The target is a Novel toxin 16 domain-containing protein from Stappiaceae, possibly just one domain of it: MKYSVMMAMVFLTGFGAPAPGLASCNDVNLDLCSVAECRHRQSHVHPTCDVKRSCASVLPSQRDTLREYRARNENCAAARQYVTECFGGADAGHQEAIDSALRAANVCAVKLGEE

The starting design is a 94-residue minibinder: MTRDEFVEELARRLRLSPRQAEDLRRILERQGATDEQLEIMRRELEAVLRRGRSSPADIAHDLGYRLSYERPPGIPPLLAGYMYNFLVYILKPE

Folding the sequences together gives this model.
């Protein structure tokens, strides 16, 4: 049996010019969202994400806090994803913010024993 | 339960506009919601409805809370988050 699977390209996968989504909803892809729809979605990102949600220092016995923070992280990731859909996807920076929130939710879930 | 059946039921109960129903359909499609996951969410909707008289906005809020904060087994994290944002934030006009 032979494996010859090269590592994926490293440099081009991590960074690209983010055509849509970096500036503002004035640059929205109008085939996907109106400016008003984009702004509506954007208006919920900070209220959803700008809250305590890290389970790093939460004890496993603090189960209600773990559940609350898990939900906050999942909601933050989804709120950011909703905005990026108006632009046809996320650039690397926005995708990392989404992935970071999902990893934070997973920390909560692991402490809950839910995986 | 099929995606179309779930969307029609939720649209009826929450009085979703055609656009809102289409947005829900796209969420479920993008997240690959399985018939089993849709049935789980339908059961949560029924549980909310059994609590008595609630406006569509109250039903949506309670359903979103159940799917995200209480999260039934079998609902993936991002699906839960999308449903919460849809039910609690996106349906709310102001």
């Amino acid at each position: 049996m032979k494996y010859s699977v090269m590592m994926a390209m490293v440099f081009l996968t991590g960074f690209g010019a983010p055509a849509p989504g970096l500036a503002s909803c004035n640059d929205v892809n109008l085939d996907l969202c109106s400016v008003a729809e984009c702004r509506h979605r954007q208006s919920h990102v900070h209220p959803t994400c700008d809250v305590k949600r890290s389970c790093a220092s939460v004890l496993p016995s603090q189960r209600d806090t773990l559940r609350e923070y898990r939900a906050r992280n999942e909601n933050c990731a989804a709120a950011r994803q909703y905005v990026t859909e108006c632009f046809g996807g996320a650039d690397a920076g926005h995708q990392e913010a989404i992935d970071s929130a999902l990893r934070a939710a997973n920390v909560c879930a692991v402490k809950l024993g839910e995986e | 339960m099929t995606r179309d059946e779930f969307v029609e039921e939720l649209a009826r109960r929450l009085r979703l506009s055609p656009r809102q129903a289409e947005d829900l359909r796209r969420i479920l499609e993008r997240q690959g919601a399985t018939d089993e996951q849709l049935e789980i969410m339908r059961r949560e909707l029924e549980a909310v409805l059994r609590r008595g008289r609630s406006s569509p906005a109250d039903i949506a809020h309670d359903l979103g809370y159940r799917l995200s904060y209480e999260r039934p087994p079998g609902i993936p994290p991002l699906l839960a988050g999308y449903m919460y944002n849809f039910l609690v934030y996106i349906l709310k006009p102001e």

The site is mostly helical, centred on the target's stretch from Arg67 to Glu85, which mixes small alanines with charged and polar side chains. The binder meets it with its second, fourth and fifth helices and a loop. Every structure and binding effect described here is computed, not measured.

## Variant 1

What happens when the binder takes three edits: arginine 19 to glutamate, arginine 71 to glutamate and tyrosine 82 to phenylalanine?

Result: A large predicted loss, with no reliable binding arrangement. Arg19 originally pairs with target Glu37, Arg71 pairs with Glu74 and Glu114, and Tyr82 hydrogen-bonds to Glu85. The charge reversals probably turn attraction into repulsion, though no edit is tested separately.

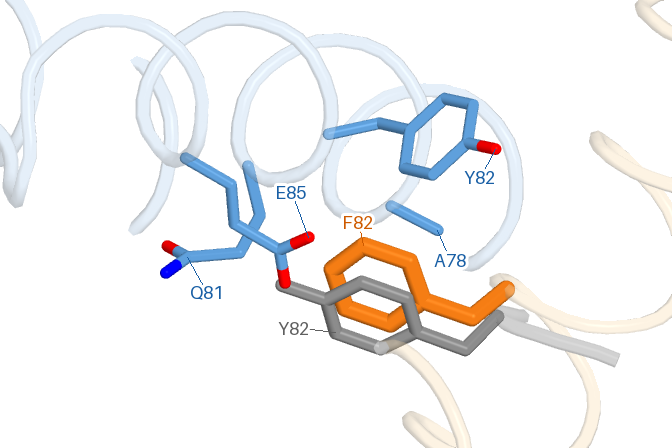
Tyrosine 82 to phenylalanine near target Ala78, Gln81, Tyr82 and Glu85, with the old side chain gray, the new one orange and target residues blue. Throughout, dashed lines are the polar contacts of just the one model drawn; only those that persist from model to model count as bonds in the text.

## Variant 2

How does tyrosine 84 to threonine, in the binder's fifth helix, fare?

Result: The edit is expected to hurt. Tyr84 lies against target Asn75, and without it the binder's placement becomes uncertain. A short, branched threonine probably cannot cover the same surface.

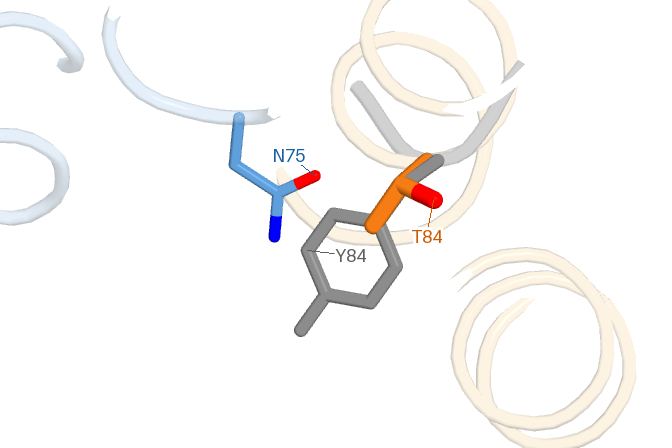
Tyrosine 84 to threonine beside target Asn75.

## Variant 3

What follows from tyrosine 69 to aspartate in the fourth helix?

Result: Predicted affinity falls sharply, and no dependable complex emerges. The tyrosine rests on target Ala71. Aspartate likely suits this spot poorly, bringing a charge against a methyl group and near target Glu68.

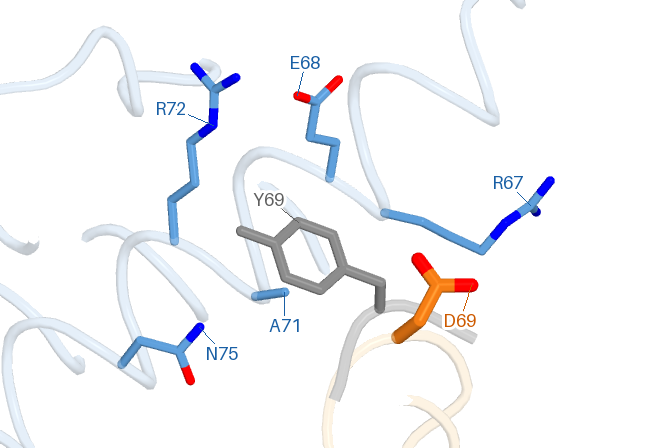
Tyrosine 69 to aspartate among target Arg67, Glu68, Ala71 and Asn75.

## Variant 4

What about two fifth-helix edits, leucine 78 to tyrosine and tyrosine 84 to alanine?

Result: The pair is predicted to bind far worse, with no clear docking position. Leu78 normally sits on target Ala77 and Ala78, where a ring may be awkward, while alanine removes the ring that covers target Asn75. Either edit could be responsible.

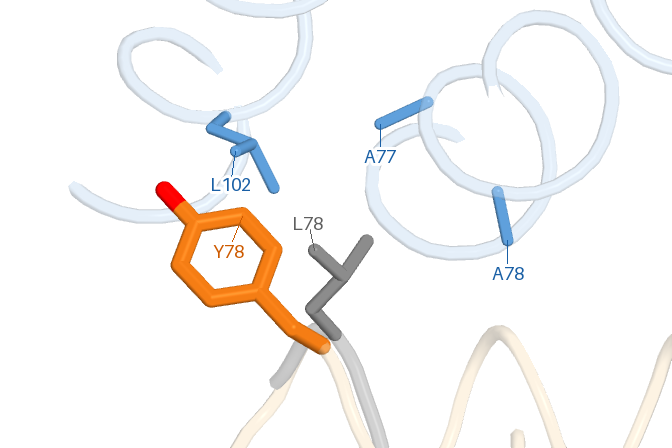
Leucine 78 to tyrosine, laid onto the earlier design's pose, near target Ala77, Ala78 and Leu102.

## Variant 5

How does the fifth helix respond to tyrosine 82 to threonine?

Result: Predicted affinity holds about level. Binder Tyr82 contacts target Ala78, Gln81, Tyr82 and Glu85, whereas threonine only grazes Ala78. The contacts do not explain why losing so much costs so little. The starting design remains the working design.

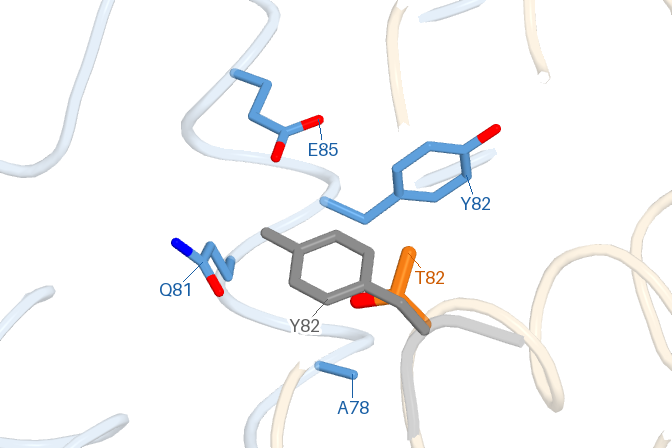
Tyrosine 82 to threonine facing target Ala78, Gln81, Tyr82 and Glu85.

## Variant 6

What comes of arginine 30 to glutamine, in the second helix, with leucine 78 to serine?

Result: Little change is predicted, and neither edit is kept. Gln30 replaces a salt bridge to target Glu85 with a hydrogen bond, and Ser78 merely brushes target Ala78. Both original side chains seem replaceable, although opposing effects could be cancelling.

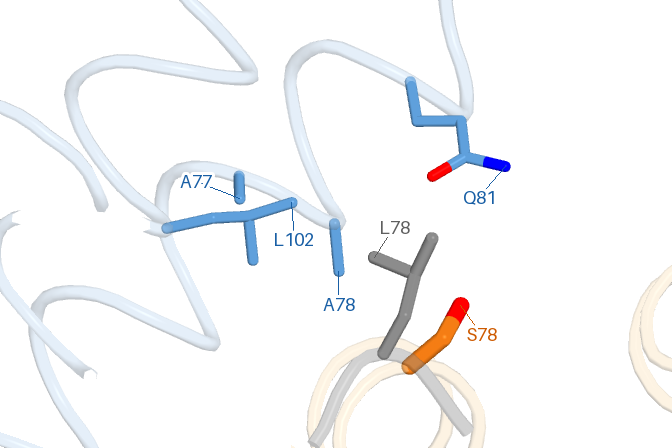
Leucine 78 to serine near target Ala77, Ala78, Gln81 and Leu102.

## Variant 7

What if the loop takes arginine 71 to leucine and the fifth helix takes tyrosine 84 to arginine?

Result: This is expected to hurt badly, and the modelled placement is unreliable. Leucine cannot form Arg71's salt bridges with target Glu74 and Glu114, and a flexible, charged chain replaces the ring on target Asn75. Both plausibly contribute.

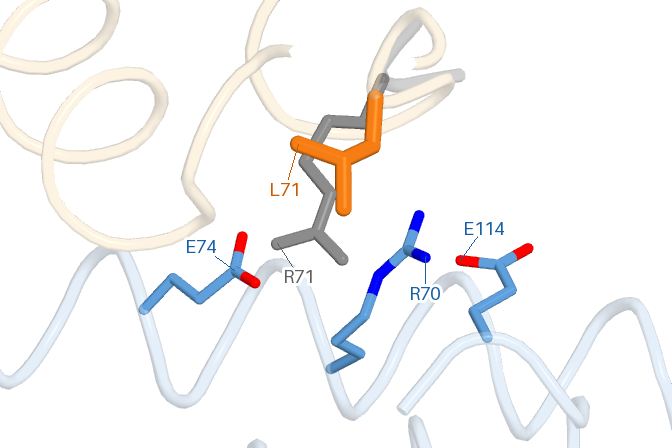
Arginine 71 to leucine, laid onto the earlier design's pose, near target Arg70, Glu74 and Glu114.

## Variant 8

How do arginine 13 to glutamate, arginine 30 to leucine and lysine 92 to arginine fare together?

Result: A large predicted gain makes this the working design, with all three edits carried forward. Leu30 lies against target Glu85 in place of the salt bridge. Position 13, in the first helix, has no lasting target contact before or after, and position 92, in the terminal loop, gives up a faint touch on His40.

Elsewhere, binder Tyr69 gains a backbone hydrogen bond with target Arg70, and binder Asn85 shifts its packing from Ala79 to Asn75. An exposed salt bridge can be worth little because water competes for both charges, but no single edit can be credited here.

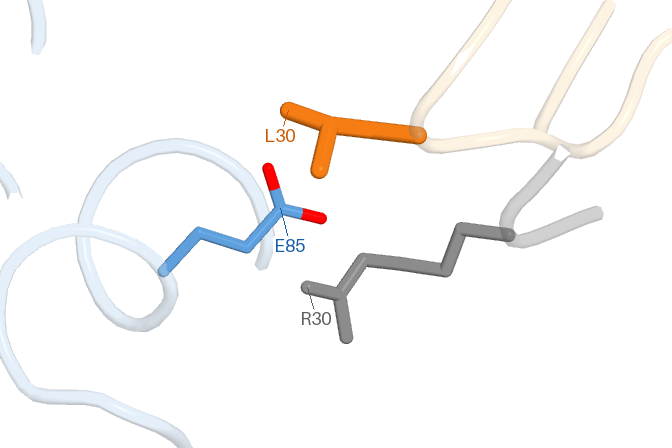
Arginine 30 to leucine beside target Glu85.

## Variant 9

What is the effect of glutamate 70 to arginine, in the fourth helix, with leucine 78 to phenylalanine?

Result: Predicted affinity drops steeply. Binder Glu70 lightly touches target Arg67 and Arg70, so an arginine there may be repelled. Phe78 keeps leucine's contacts with target Ala77 and Leu102 but trades Ala78 for Gln81, perhaps fitting less snugly. The two effects cannot be separated.

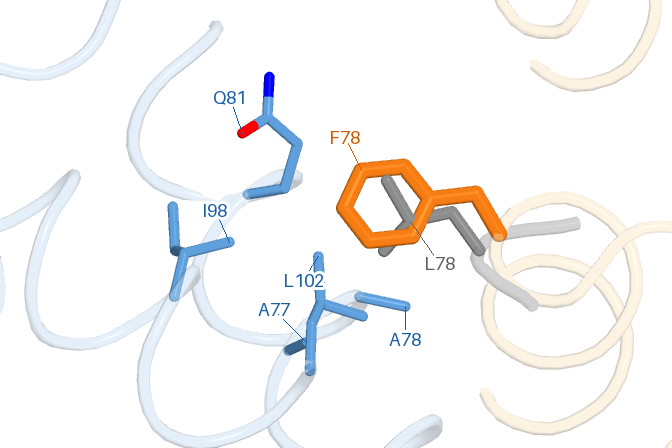
Leucine 78 to phenylalanine near target Ala77, Ala78, Gln81 and Leu102.

## Variant 10

Within the fifth helix, what do alanine 80 to serine and tyrosine 82 to phenylalanine do?

Result: The variant is predicted to bind much worse. Position 80 just skims target Glu74 either way. Phe82 still packs against the target but loses the hydrogen bonds to Glu85 and the backbone of target Tyr82.

A ring with no polar group may be unwelcome here, yet threonine gave up hydrogen bonds without predicted cost in the starting design. Serine, which favors helices less than alanine, may also matter.

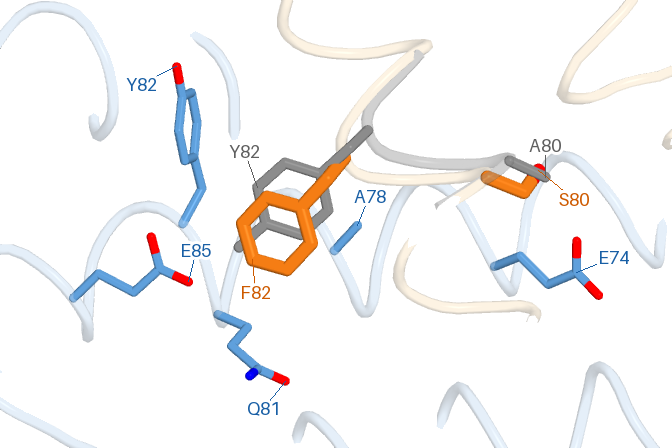
Tyrosine 82 to phenylalanine and alanine 80 to serine, with target Glu74, Ala78, Gln81, Tyr82 and Glu85.

## Variant 11

What happens with serine 68 to valine, tyrosine 69 to aspartate and glycine 81 to asparagine?

Result: The predicted loss is large, and no trustworthy arrangement is found. Valine cannot make Ser68's hydrogen bond to target Asn75, aspartate removes the ring from Glu68 and Ala71, and asparagine adds bulk where Gly81 approaches the target. Asp69 alone brought a large predicted loss earlier, so the other edits are hard to judge.

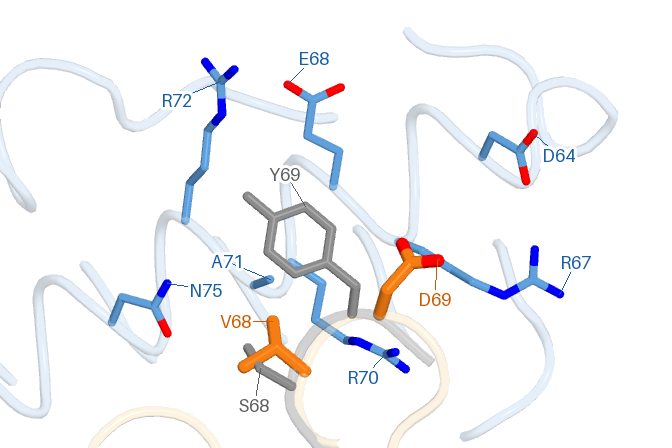
Tyrosine 69 to aspartate and serine 68 to valine, laid onto the earlier design's pose, near target Glu68, Arg70, Ala71 and Asn75.

## Variant 12

What does glycine 81 to leucine, in the fifth helix, do by itself?

Result: It is expected to hurt greatly, leaving the complex poorly defined. Gly81 makes only glancing contact with target Glu74, Asn75 and Ala78. Its lack of a side chain probably lets the helices lie close, so a residue with little contact can still matter.

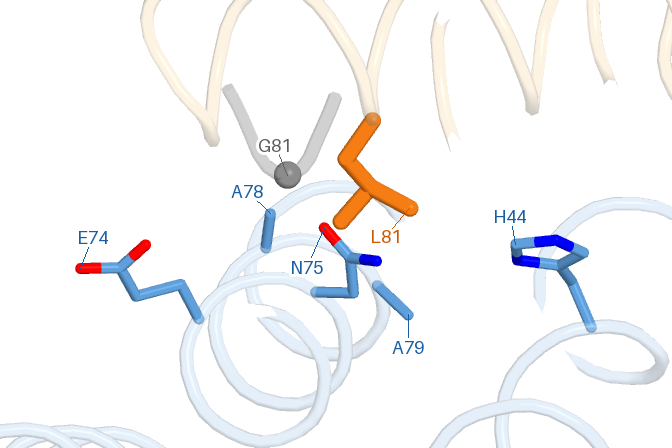
Glycine 81 to leucine facing target Glu74, Asn75, Ala78 and Ala79.

## Variant 13

How does tyrosine 82 to histidine fare?

Result: Predicted affinity rises sharply, and His82 joins the working design. It keeps the packing on target Ala78 and Tyr82 and exchanges tyrosine's hydrogen bonds for one with Gln81. Binder Gln31 and Leu78 now engage Gln81 too.

A compact, polar ring seems to suit this partly polar patch, offering packing that threonine lacks and hydrogen bonding that phenylalanine cannot supply.

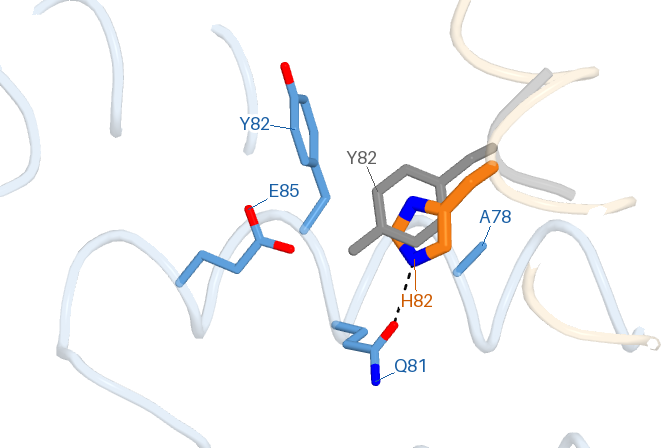
Tyrosine 82 to histidine among target Ala78, Gln81, Tyr82 and Glu85.

## Variant 14

What follows from leucine 30 to asparagine together with tyrosine 89 to serine in the fifth helix?

Result: The pair is expected to help, and both edits enter the working design. Asn30 keeps the packing on target Glu85 and adds a hydrogen bond. Ser89 gives up only faint contacts with His44 and Thr48, and binder Asp23 no longer sits near the like-charged target Glu37. The new bond is a plausible contributor, but it is not tested alone.

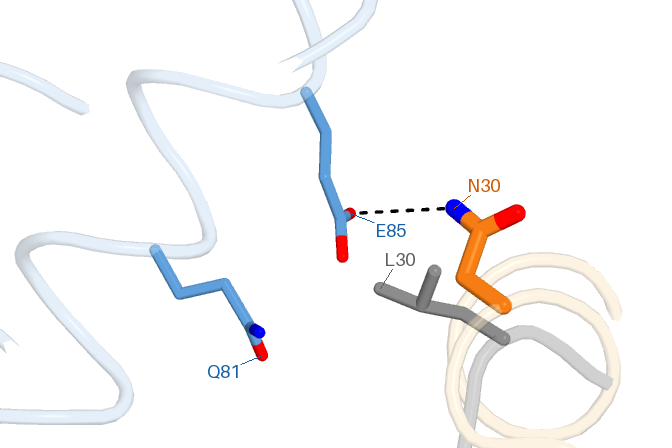
Leucine 30 to asparagine near target Gln81 and Glu85.

## Variant 15

Arginine 71 to aspartate reverses a charge in the binder's loop; what is the outcome?

Result: The variant is predicted to bind worse. Arg71 sits near the like-charged target Arg70 but pairs with Glu74. Aspartate forms a salt bridge with Arg70 and loses the one with Glu74. With target Glu114 also nearby, the patch as a whole probably prefers a positive charge.

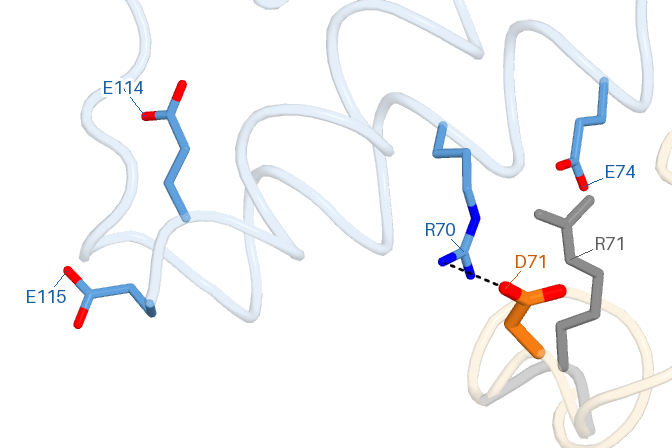
Arginine 71 to aspartate near target Arg70, Glu74, Glu114 and Glu115.

## Variant 16

What does arginine 92 to lysine do in the terminal loop?

Result: Predicted binding is essentially unchanged, and Arg92 stays. Neither side chain holds a lasting contact with the target, which suggests that this position contributed little to the predicted gain in variant 8.

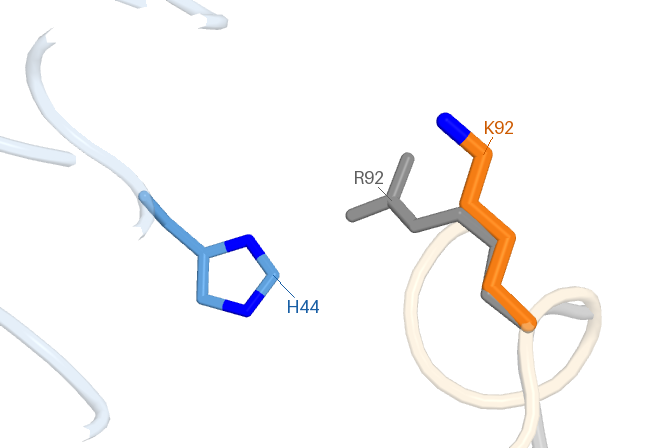
Arginine 92 to lysine, shown with target His44.

## Variant 17

How does tyrosine 69 to isoleucine compare with the working design?

Result: The two are predicted to bind about equally, and Tyr69 stays. Isoleucine packs against target Arg67 instead of Glu68 and Ala71, while keeping the backbone hydrogen bond with Arg70. Binder Arg71 also regains its salt bridge with Glu114. Given the aspartate result, this position seems to need nonpolar bulk more than a ring.

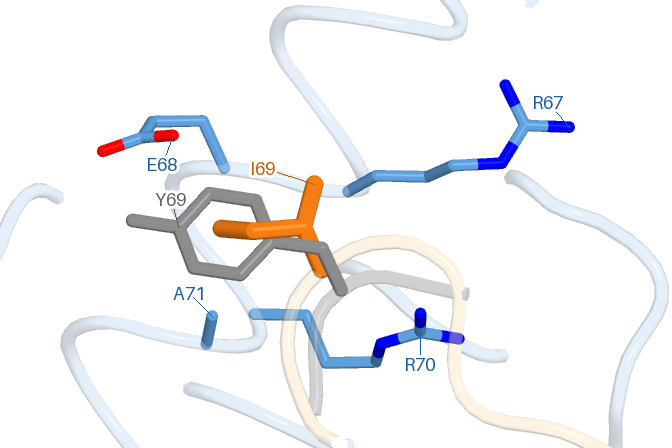
Tyrosine 69 to isoleucine near target Arg67, Glu68, Arg70 and Ala71.

## The design and its target

The best design overall is variant 14: MTRDEFVEELARELRLSPRQAEDLRRILENQGATDEQLEIMRRELEAVLRRGRSSPADIAHDLGYRLSYERPPGIPPLLAGHMYNFLVSILRPE

It carries Glu13, Asn30, His82, Ser89 and Arg92, and is predicted to bind far better than the start, with a confidently modelled interface.

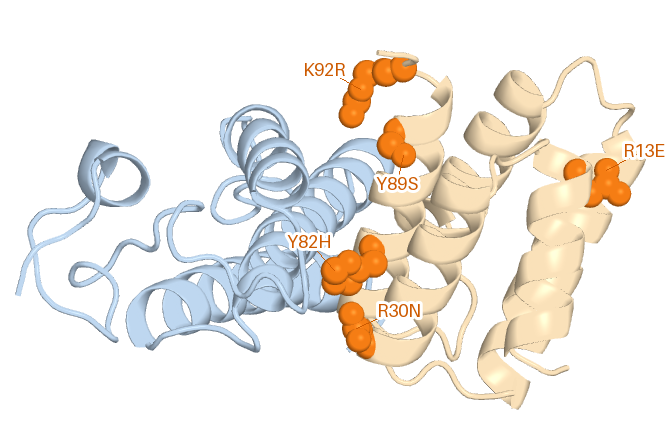
The whole final complex, with the target pale blue, the binder pale orange and side chains that differ from the start as orange spheres.

The predictions favor a fifth helix lying close against the target, with Gly81 leaving room, Tyr84 covering target Asn75 and His82 hydrogen-bonding to target Gln81. Binder Pro77, Leu78 and Asn85 complete this face, though serine at 78 is tolerated in one pairing.

Around it, they favor nonpolar bulk at binder position 69, arginine at 71 for target Glu74, and an uncharged residue such as asparagine at 30 for target Glu85. Binder Arg19 pairs with target Glu37 and Ile27 rests on target Tyr82, but neither is tested alone.

The clearest things to avoid are aspartate at binder positions 69 or 71, bulk at 81 and a short side chain at 84. Aromatic rings at 78 and phenylalanine at 82 are also suspect, though their predicted losses always come alongside other edits.